The target is a HEPN domain-containing protein from Archaea, with this sequence: MDWRECYKKGFVKEISWDKGKFTSFLEIKESKIEAAEVLPEKFYYSKITLLYDALRILLEIIALKNGYKIYNHECYTAFLKEILNLSREADEFDKIRKIRNSINYYGKKISIEEGKLVIKKIKELIKRFENFIEI

The starting design is a minibinder of 82 residues: SRNLDRAFEALANGDEEAFKRYADQISPDALEELLADLAAAYPGDDAIKGAAESFKGQSPEEKTEEKLYVIKFLRKMIKLLQ

Structure prediction before any mutation:
């Protein structure tokens, strides 16, 4: 789904800057990361879920900075690619989103070794996107 | 549970020795039941659900080793769910 279709389907709304939302989103993002970090790697399904949530919130903050509210996770890929011209990061996010959906909604089982790799990739992408937030 | 509340209070105060004492009074079975109850109360929370499933699948020895981490995790998650 491209950006135009996301917009047409109502998955994107234009919004004003809101410092209160920004501060709240940052706090929730950090809390999700902290909750993931207290768990041993044997809990990799929970760690993946929490870190993915933190990554999505981080993208919500970036969208807010650009004047958008995005209601659909797939449309964050379009936002990154078409609005921010971050095609590599968009493709990486899209792969992580599909893995999280496979685990959480389609019951896919992965090994702890696969889980460690997914966790590493999510953390790397979080660090990359944190460089785009300068407030 | 009173022991859980006191374990959470010990964590908030940075008192590791008190935390371990109160956590030791919480059985792995009680902790597993709490995780299952939270998963039922918040059925859309995949992190709680994943933790409940992962903990249930561990051996009794592993559950005993892991319970301190699970209690710390629950403290973080209860604040997020509110």
């Amino acid at each position: 789904m491209d950006w135009r279709e996301c917009y047409k389907k109502g998955f994107v709304k234009e919004i004003s800057w809101d410092k209160g939302k920004f501060t709240s989103f940052l706090e929730i993002k950090e809390s999700k990361i902290e909750a993931a970090e207290v768990l041993p790697e044997k809990f990799y399904y929970s760690k993946i879920t929490l870190l993915y949530d933190a990554l999505r919130i981080l993208l919500e903050i970036i969208a807010l900075k650009n004047g958008y509210k995005i209601y659909n996770h797939e449309c964050y890929t379009a936002f990154l690619k078409e609005i921010l011209n971050l095609s590599r990061e968009a493709d990486e996010f899209d792969k992580i989103r599909k893995i999280r959906n496979s685990i959480n909604y389609y019951g896919k089982k992965i090994s702890i070794e696969e889980g460690k790799l997914v966790i590493k990739k999510i953390k790397e992408l979080i660090k990359r996107f944190e460089n785009f937030i300068e407030i | 549970s009173r022991n859980l509340d006191r374990a959470f209070e010990a964590l908030a105060n940075g008192d590791e020795e008190a935390f371990k004492r109160y956590a030791d009074q919480i059985s792995p079975d009680a902790l597993e039941e709490l995780l299952a109850d939270l998963a039922a109360a918040y059925p859309g929370d995949d992190a709680i659900k994943g933790a409940a499933e992962s903990f249930k699948g561990q051996s009794p020895e592993e559950k005993t080793e892991e319970k301190l981490y699970v209690i710390k995790f629950l403290r973080k998650m209860i604040k997020l769910l509110q």

The site comprises helical target residues from I28 to V38 and from Y45 to L50, the connecting loop bearing L39, P40, K42 and F43, and a separate helical patch from I103 to Y105. The binder meets it with helices 4 and 5. All structures and effects described here are computed from predictions of the complex, not measured. Each variant is made from, and compared with, the reference: the best design so far, initially the starting design.

## Variant 1: F73V

Binder F73, in helix 5, rests against target A35 and L39. In the F73V variant, predicted binding is far weaker than in the reference. No reliable binding pose emerges, possibly because valine is too short to cover this hydrophobic patch. F73 is kept.

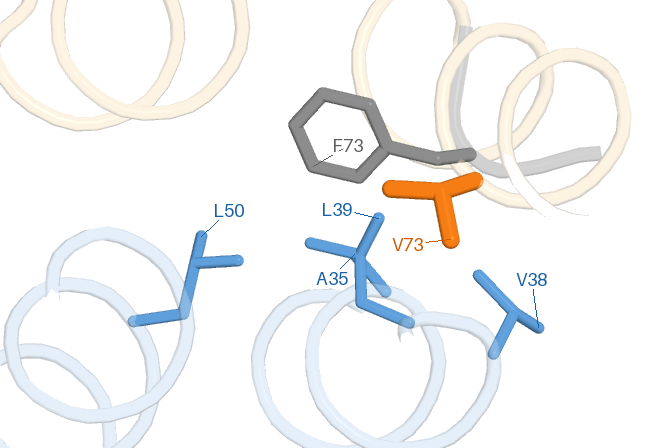
F73V overlaid on the reference pose, with the old side chain in gray, the new one in orange, and target A35, V38, L39 and L50 in blue. Each close-up shows one of several predicted models, with close polar atoms joined by dashes; only those that persist from model to model count as bonds in the text.

## Variant 2: A51M

Binder A51, in helix 4, makes a backbone hydrogen bond to target S46. Upon A51M, the complex is predicted to form far less readily. The binder cannot be placed with confidence, which may mean that methionine finds no room where the helix approaches the target. A51 stays.

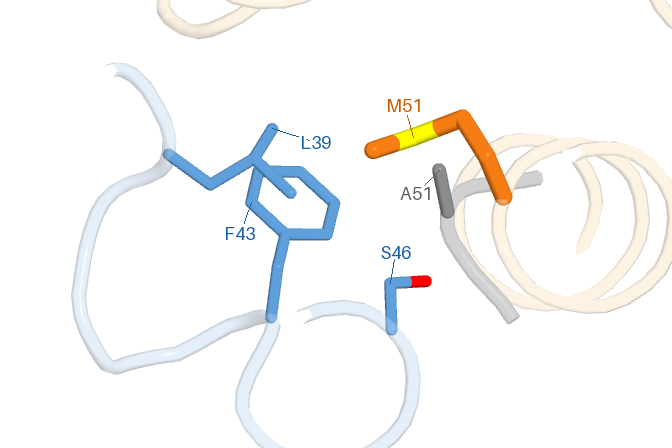
A51M beside target L39, F43 and S46.

## Variant 3: E62F and K72I

In binder helix 5, E62 forms a salt bridge with target K42, and K72 grazes target V38. Together, E62F and K72I sharply reduce predicted binding. The pose becomes uncertain. Loss of the charge pair is a plausible cause, but neither mutation is isolated, and both are dropped.

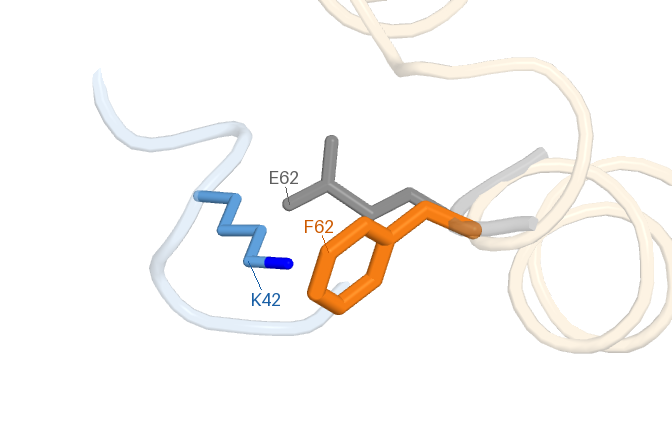
E62F overlaid on the reference pose, near target K42.

## Variant 4: G50L and S54Q

In binder helix 4, G50 scarcely reaches target S46, while S54 lies against target F43. With G50L and S54Q, the modelled interaction is strengthened.

The new leucine contacts target Y45 and S46. The glutamine packs against target F43 and Y45 and hydrogen-bonds to the target backbone at K42, Y45 and S46, although binder A51 loses its backbone bond. The larger side chains probably fill unused space, but their contributions cannot be separated. This variant becomes the reference.

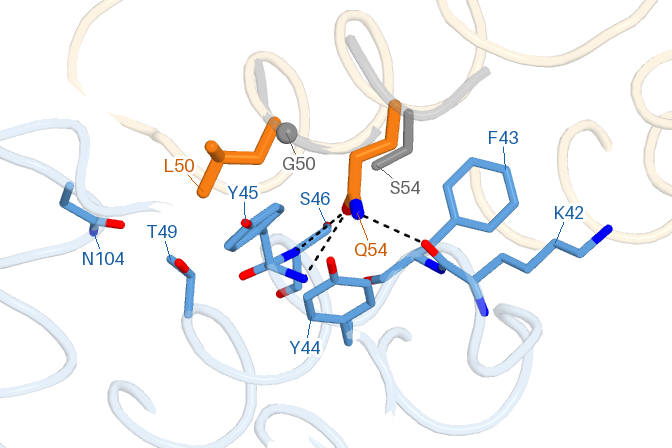
G50L and S54Q with target K42 through S46, T49 and N104.

## Variant 5: F73W

Binder F73 covers target A35 and L39. In the F73W variant, the expected bond with the target is much weaker than in the reference. Tryptophan contacts both residues and target V38. Meanwhile, binder Q54 loses its hydrogen bond to target Y45, and binder A51 regains its bond to target S46. These changes on the neighboring helix suggest that the larger ring shifts how the binder sits. F73 is retained.

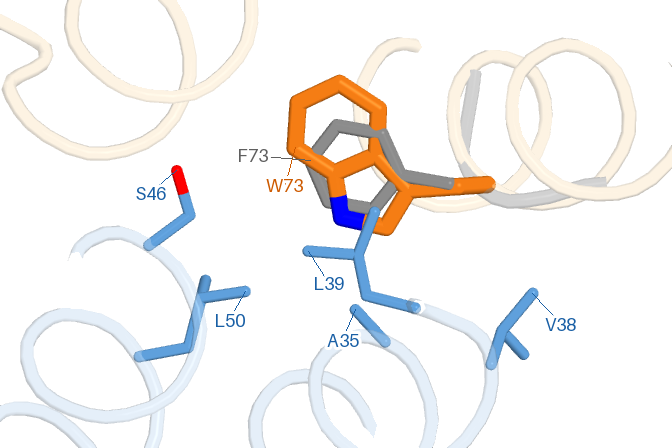
F73W among target A35, V38, L39, S46 and L50.

## Variant 6: A47R and K76E

Binder A47, in helix 4, makes a backbone hydrogen bond to target S46 and touches target L50. Binder K76, in helix 5, lies across target E34, A35 and V38, forming a salt bridge with E34. Upon A47R and K76E, the complex is expected to form much less readily.

No dependable pose is obtained. Arginine may crowd a tight position, and glutamate may repel target E34; either or both could be responsible. Neither is carried forward.

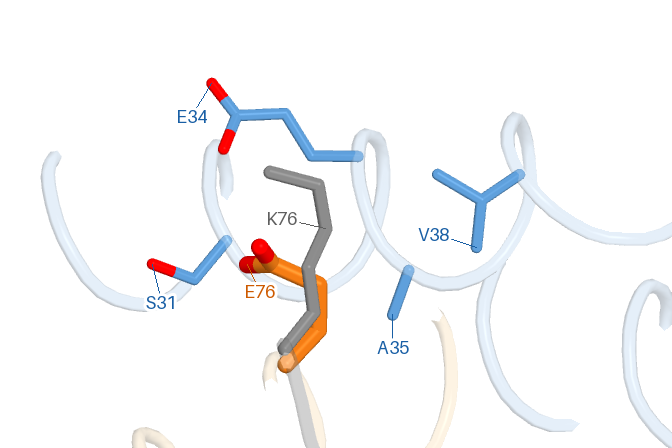
K76E facing target S31, E34, A35 and V38.

## Variant 7: F55R

Binder F55, in helix 4, packs against target F43. In this binder, F55R reduces predicted binding. Arginine still touches that ring, and contacts appear between binder L50 and target T49 and between binder A51 and target F43. A charged side chain is probably a poorer partner for the aromatic ring than phenylalanine is. The reference stands.

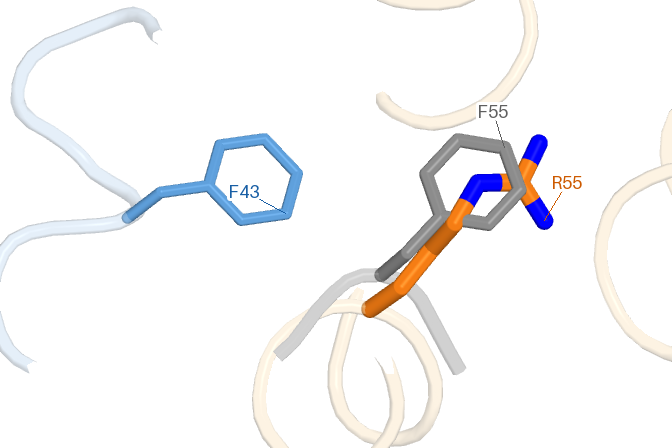
F55R next to target F43.

## Variant 8: A47L

Binder A47 sits against target L50, with its backbone bonded to target S46. In the A47L variant, the computed interaction is greatly weakened. The binder has no well-defined placement. Since leucine is also nonpolar, its bulk is the likely problem at this close approach. A47 remains.

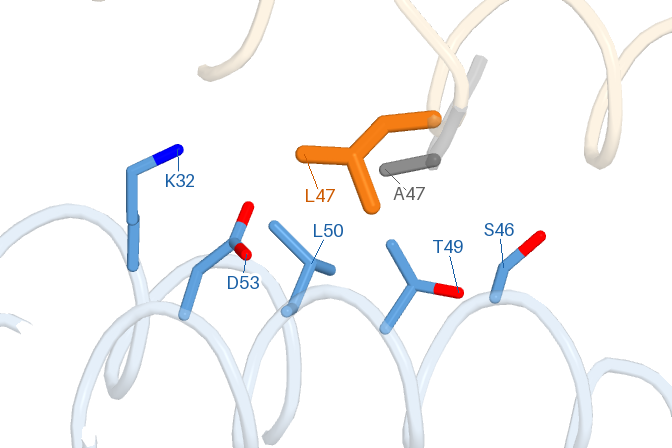
A47L with target K32, S46, T49, L50 and D53.

## Variant 9: F55Q

The ring of binder F55 meets that of target F43. In the F55Q variant, predicted binding is far weaker than in the reference. Glutamine still reaches the target ring, but binder K76 loses its packing against target E34 and V38. Both replacements suggest a preference for a large nonpolar face at position 55, which arginine's long chain and flat end may mimic better than glutamine does. F55 is kept.

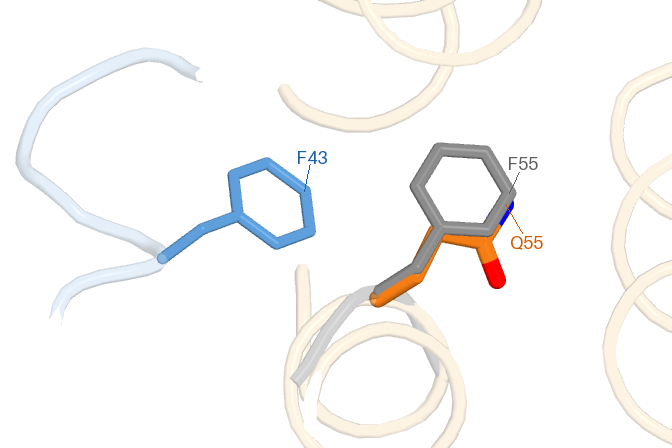
F55Q beside target F43.

## Variant 10: Y69F and F73P

In binder helix 5, Y69 rests on target P40, and F73 on target A35 and L39. Upon Y69F and F73P, the complex is predicted to form far less readily. Its arrangement is unresolved. Proline removes the aromatic ring and tends to disrupt helices, making it the likelier cause, although Y69F is not tested alone. Both mutations are dropped.

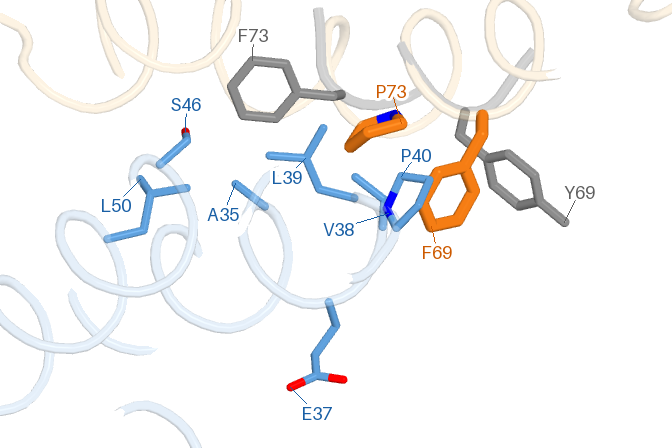
Y69F and F73P overlaid on the reference pose, with target residues including A35, V38, L39 and P40.

## Variant 11: L50Q

Binder L50 contacts target Y45 and S46. In this binder, L50Q boosts predicted binding. Glutamine keeps both contacts and adds hydrogen bonds to target T49 and N104, while binder A47 gains a contact with target T49. The amide appears to satisfy polar partners that leucine cannot, with enough length to preserve the packing. This variant becomes the reference.

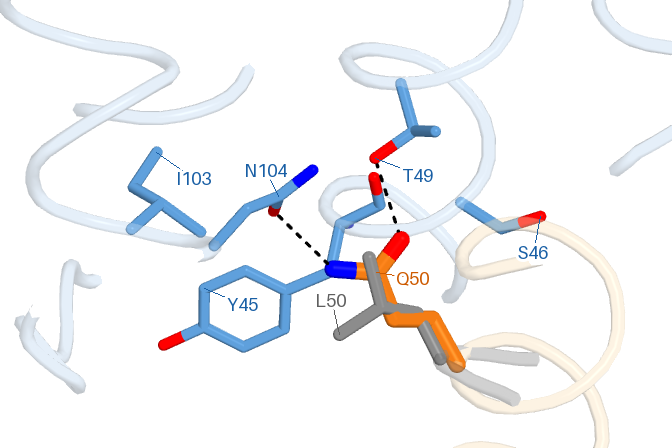
L50Q among target Y45, S46, T49, I103 and N104.

## Variant 12: Q50T

Binder Q50 packs against target Y45 and S46 and hydrogen-bonds to target T49 and N104. In the Q50T variant, the modelled interaction is greatly weakened. Threonine retains the packing but neither hydrogen bond, and binder A47 no longer touches target T49. Although polar, this branched side chain is probably too short to span the gap. Q50 stays.

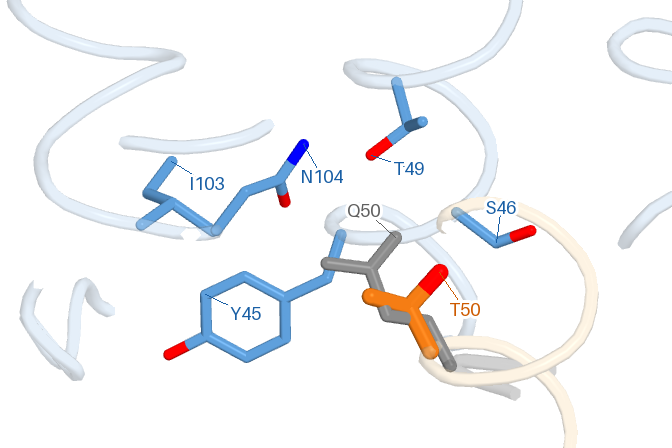
Q50T with target Y45, S46, T49, I103 and N104.

## Variant 13: A12L

Binder A12, in helix 1, has no consistent contact with the target. In the A12L variant, predicted binding is about as strong as in the reference. Leucine also stays off the interface, which probably explains the tolerance. Binder Q58 gains a contact with target K42, while binder A47, F73 and M77 lose contacts with target T49, V38 and L50, respectively, without evident net effect. The mutation is not adopted.

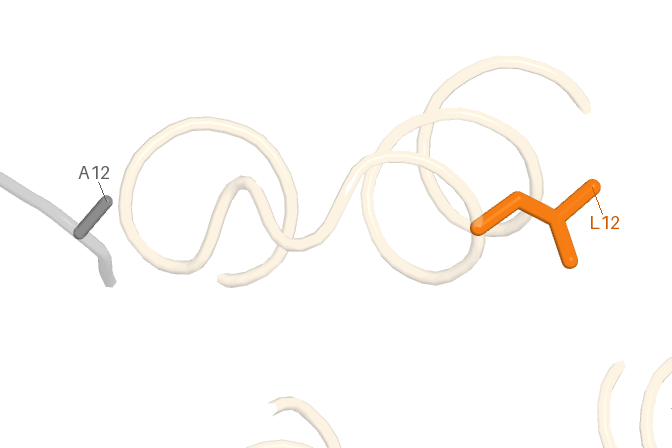
A12L, with the reference binder overlaid on the new pose and no target residue close enough to draw.

## Variant 14: E66Q

Binder E66, in helix 5, lies against target P40 and F43. Upon E66Q, the complex is expected to form about as readily. Glutamine preserves both contacts, and binder K72 gains one with target V38. Shape seems to matter more than charge at position 66 in this reference, which is left unchanged.

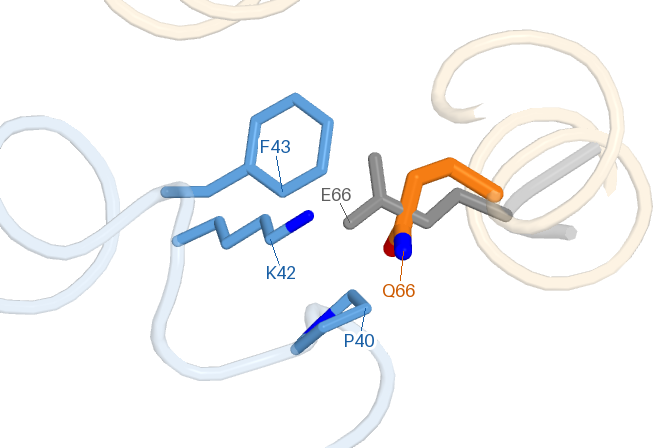
E66Q beside target P40, K42 and F43.

## Variant 15: Q50N and K76Y

Binder Q50 hydrogen-bonds to target T49 and N104, while binder K76 pairs with target E34 and touches target A35 and V38. Together, Q50N and K76Y reduce predicted binding.

Asparagine keeps glutamine's contacts and adds a hydrogen bond to the backbone of target Y45. Tyrosine keeps lysine's packing but not its salt bridge. Binder D46 and Q58 gain contacts with target Y105 and F43, respectively, and binder F73 loses target V38. These mixed changes do not explain the decline or single out either mutation. Neither is kept.

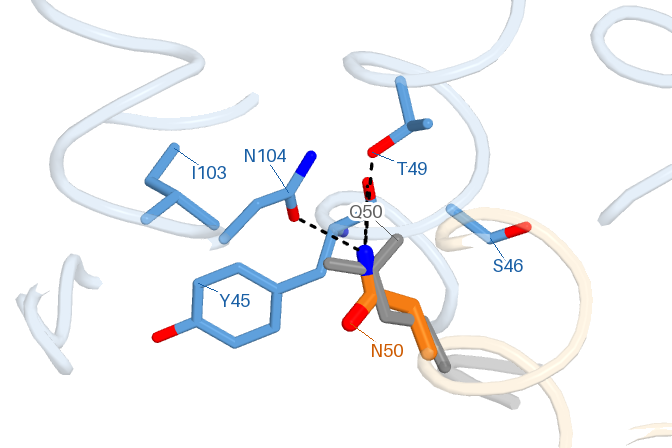
Q50N near target Y45, S46, T49, I103 and N104.

## Variant 16: Q50G

Binder Q50 rests on target Y45 and S46 and bonds to target T49 and N104. In the Q50G variant, the computed interaction is severely weakened. Glycine only brushes target S46. Binder A47 loses target T49, binder Q54 trades its bond to the backbone of target S46 for one to target Y44, and binder A51 regains its backbone bond. The rearrangement apparently cannot replace glutamine's packing and hydrogen bonds. Q50 is retained.

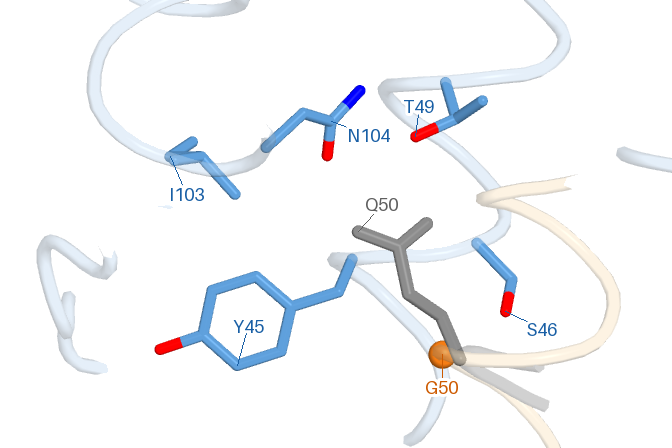
Q50G opposite target Y45, S46, T49, I103 and N104.

## Variant 17: Q54L and K76I

Binder Q54 hydrogen-bonds to the target backbone at K42, Y45 and S46 and touches target F43 and Y45. Binder K76 lies across target E34, A35 and V38, with a salt bridge to E34. With Q54L and K76I, predicted binding is stronger than in the reference.

Leucine packs against target K42 and F43, and isoleucine against target S31, E34, A35 and V38. Binder A51 regains its bond to target S46 and contacts target F43, which binder V70 leaves; binder K72 replaces F73 in touching target V38. Nonpolar packing may outweigh the lost polar bonds, whose value is often offset by competition with water, but neither mutation can be credited alone. This variant becomes the reference.

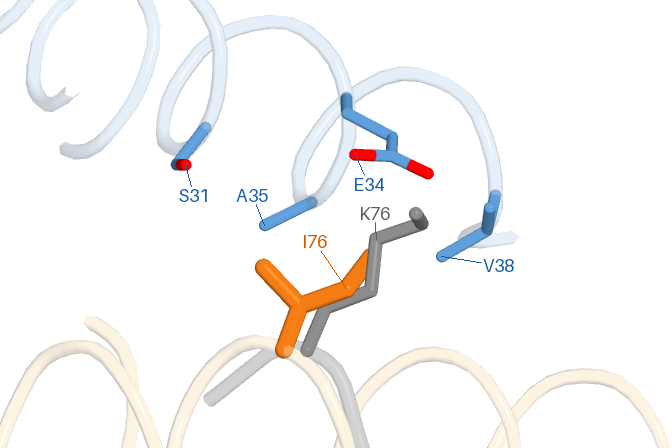
K76I against target S31, E34, A35 and V38.

## Variant 18: A47R

Binder A47 touches target T49 and L50 and makes a backbone hydrogen bond to target S46. Upon A47R, the complex is predicted to form far less readily. Arginine keeps these contacts and forms a salt bridge with target D53, but it also approaches the positive charge of target K32, which loses contact with binder L80. Repulsion may contribute, though the A47L result points to bulk as a shared cause. A47 is kept.

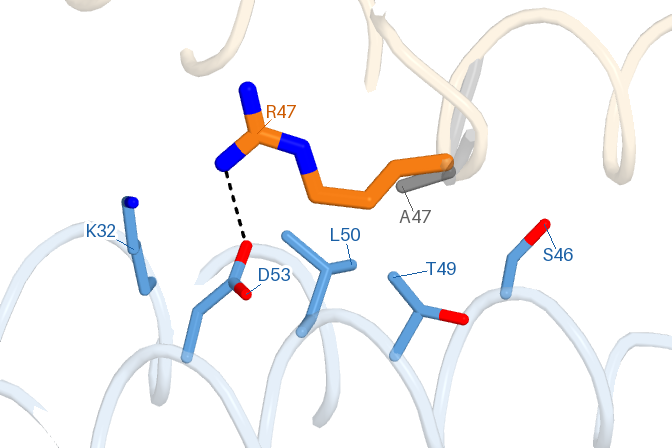
A47R among target K32, S46, T49, L50 and D53.

## The final design

Variant 17 is the best overall. It differs from the starting design by G50Q, S54L and K76I, is predicted to bind far better, and has a confidently modelled interface.

Its sequence is: SRNLDRAFEALANGDEEAFKRYADQISPDALEELLADLAAAYPGDDAIKQAAELFKGQSPEEKTEEKLYVIKFLRIMIKLLQ

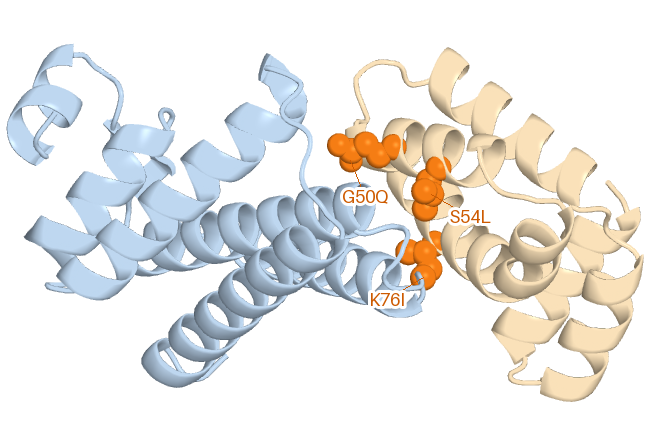
The final complex, with the target in pale blue, the binder in pale orange, and side chains that differ from the start as orange spheres.

## What the target wants from a binder

On binder helix 4, the predictions favor small residues at A47 and A51, where the backbone approaches target S46. Between them, position 50 does best with glutamine, long and polar enough to reach target T49 and N104. Around target F43, they favor phenylalanine at binder position 55 and leucine at 54, the latter tested only together with isoleucine at 76.

On binder helix 5, they favor phenylalanine at 73 over both smaller and larger residues against target A35 and L39, with I76 covering the adjacent surface. Binder E62 pairs with target K42, and binder Y69, M77 and L80 extend the packing, although none of these is tested alone. Position 66 tolerates glutamine in the variant examined.

The predictions argue against bulk at binder positions 47 and 51, short side chains at 50, polar replacements at 55 and changes of size at 73. An added salt bridge or hydrogen bond does not by itself ensure better predicted binding; the side chain also appears to need the size and shape its position allows.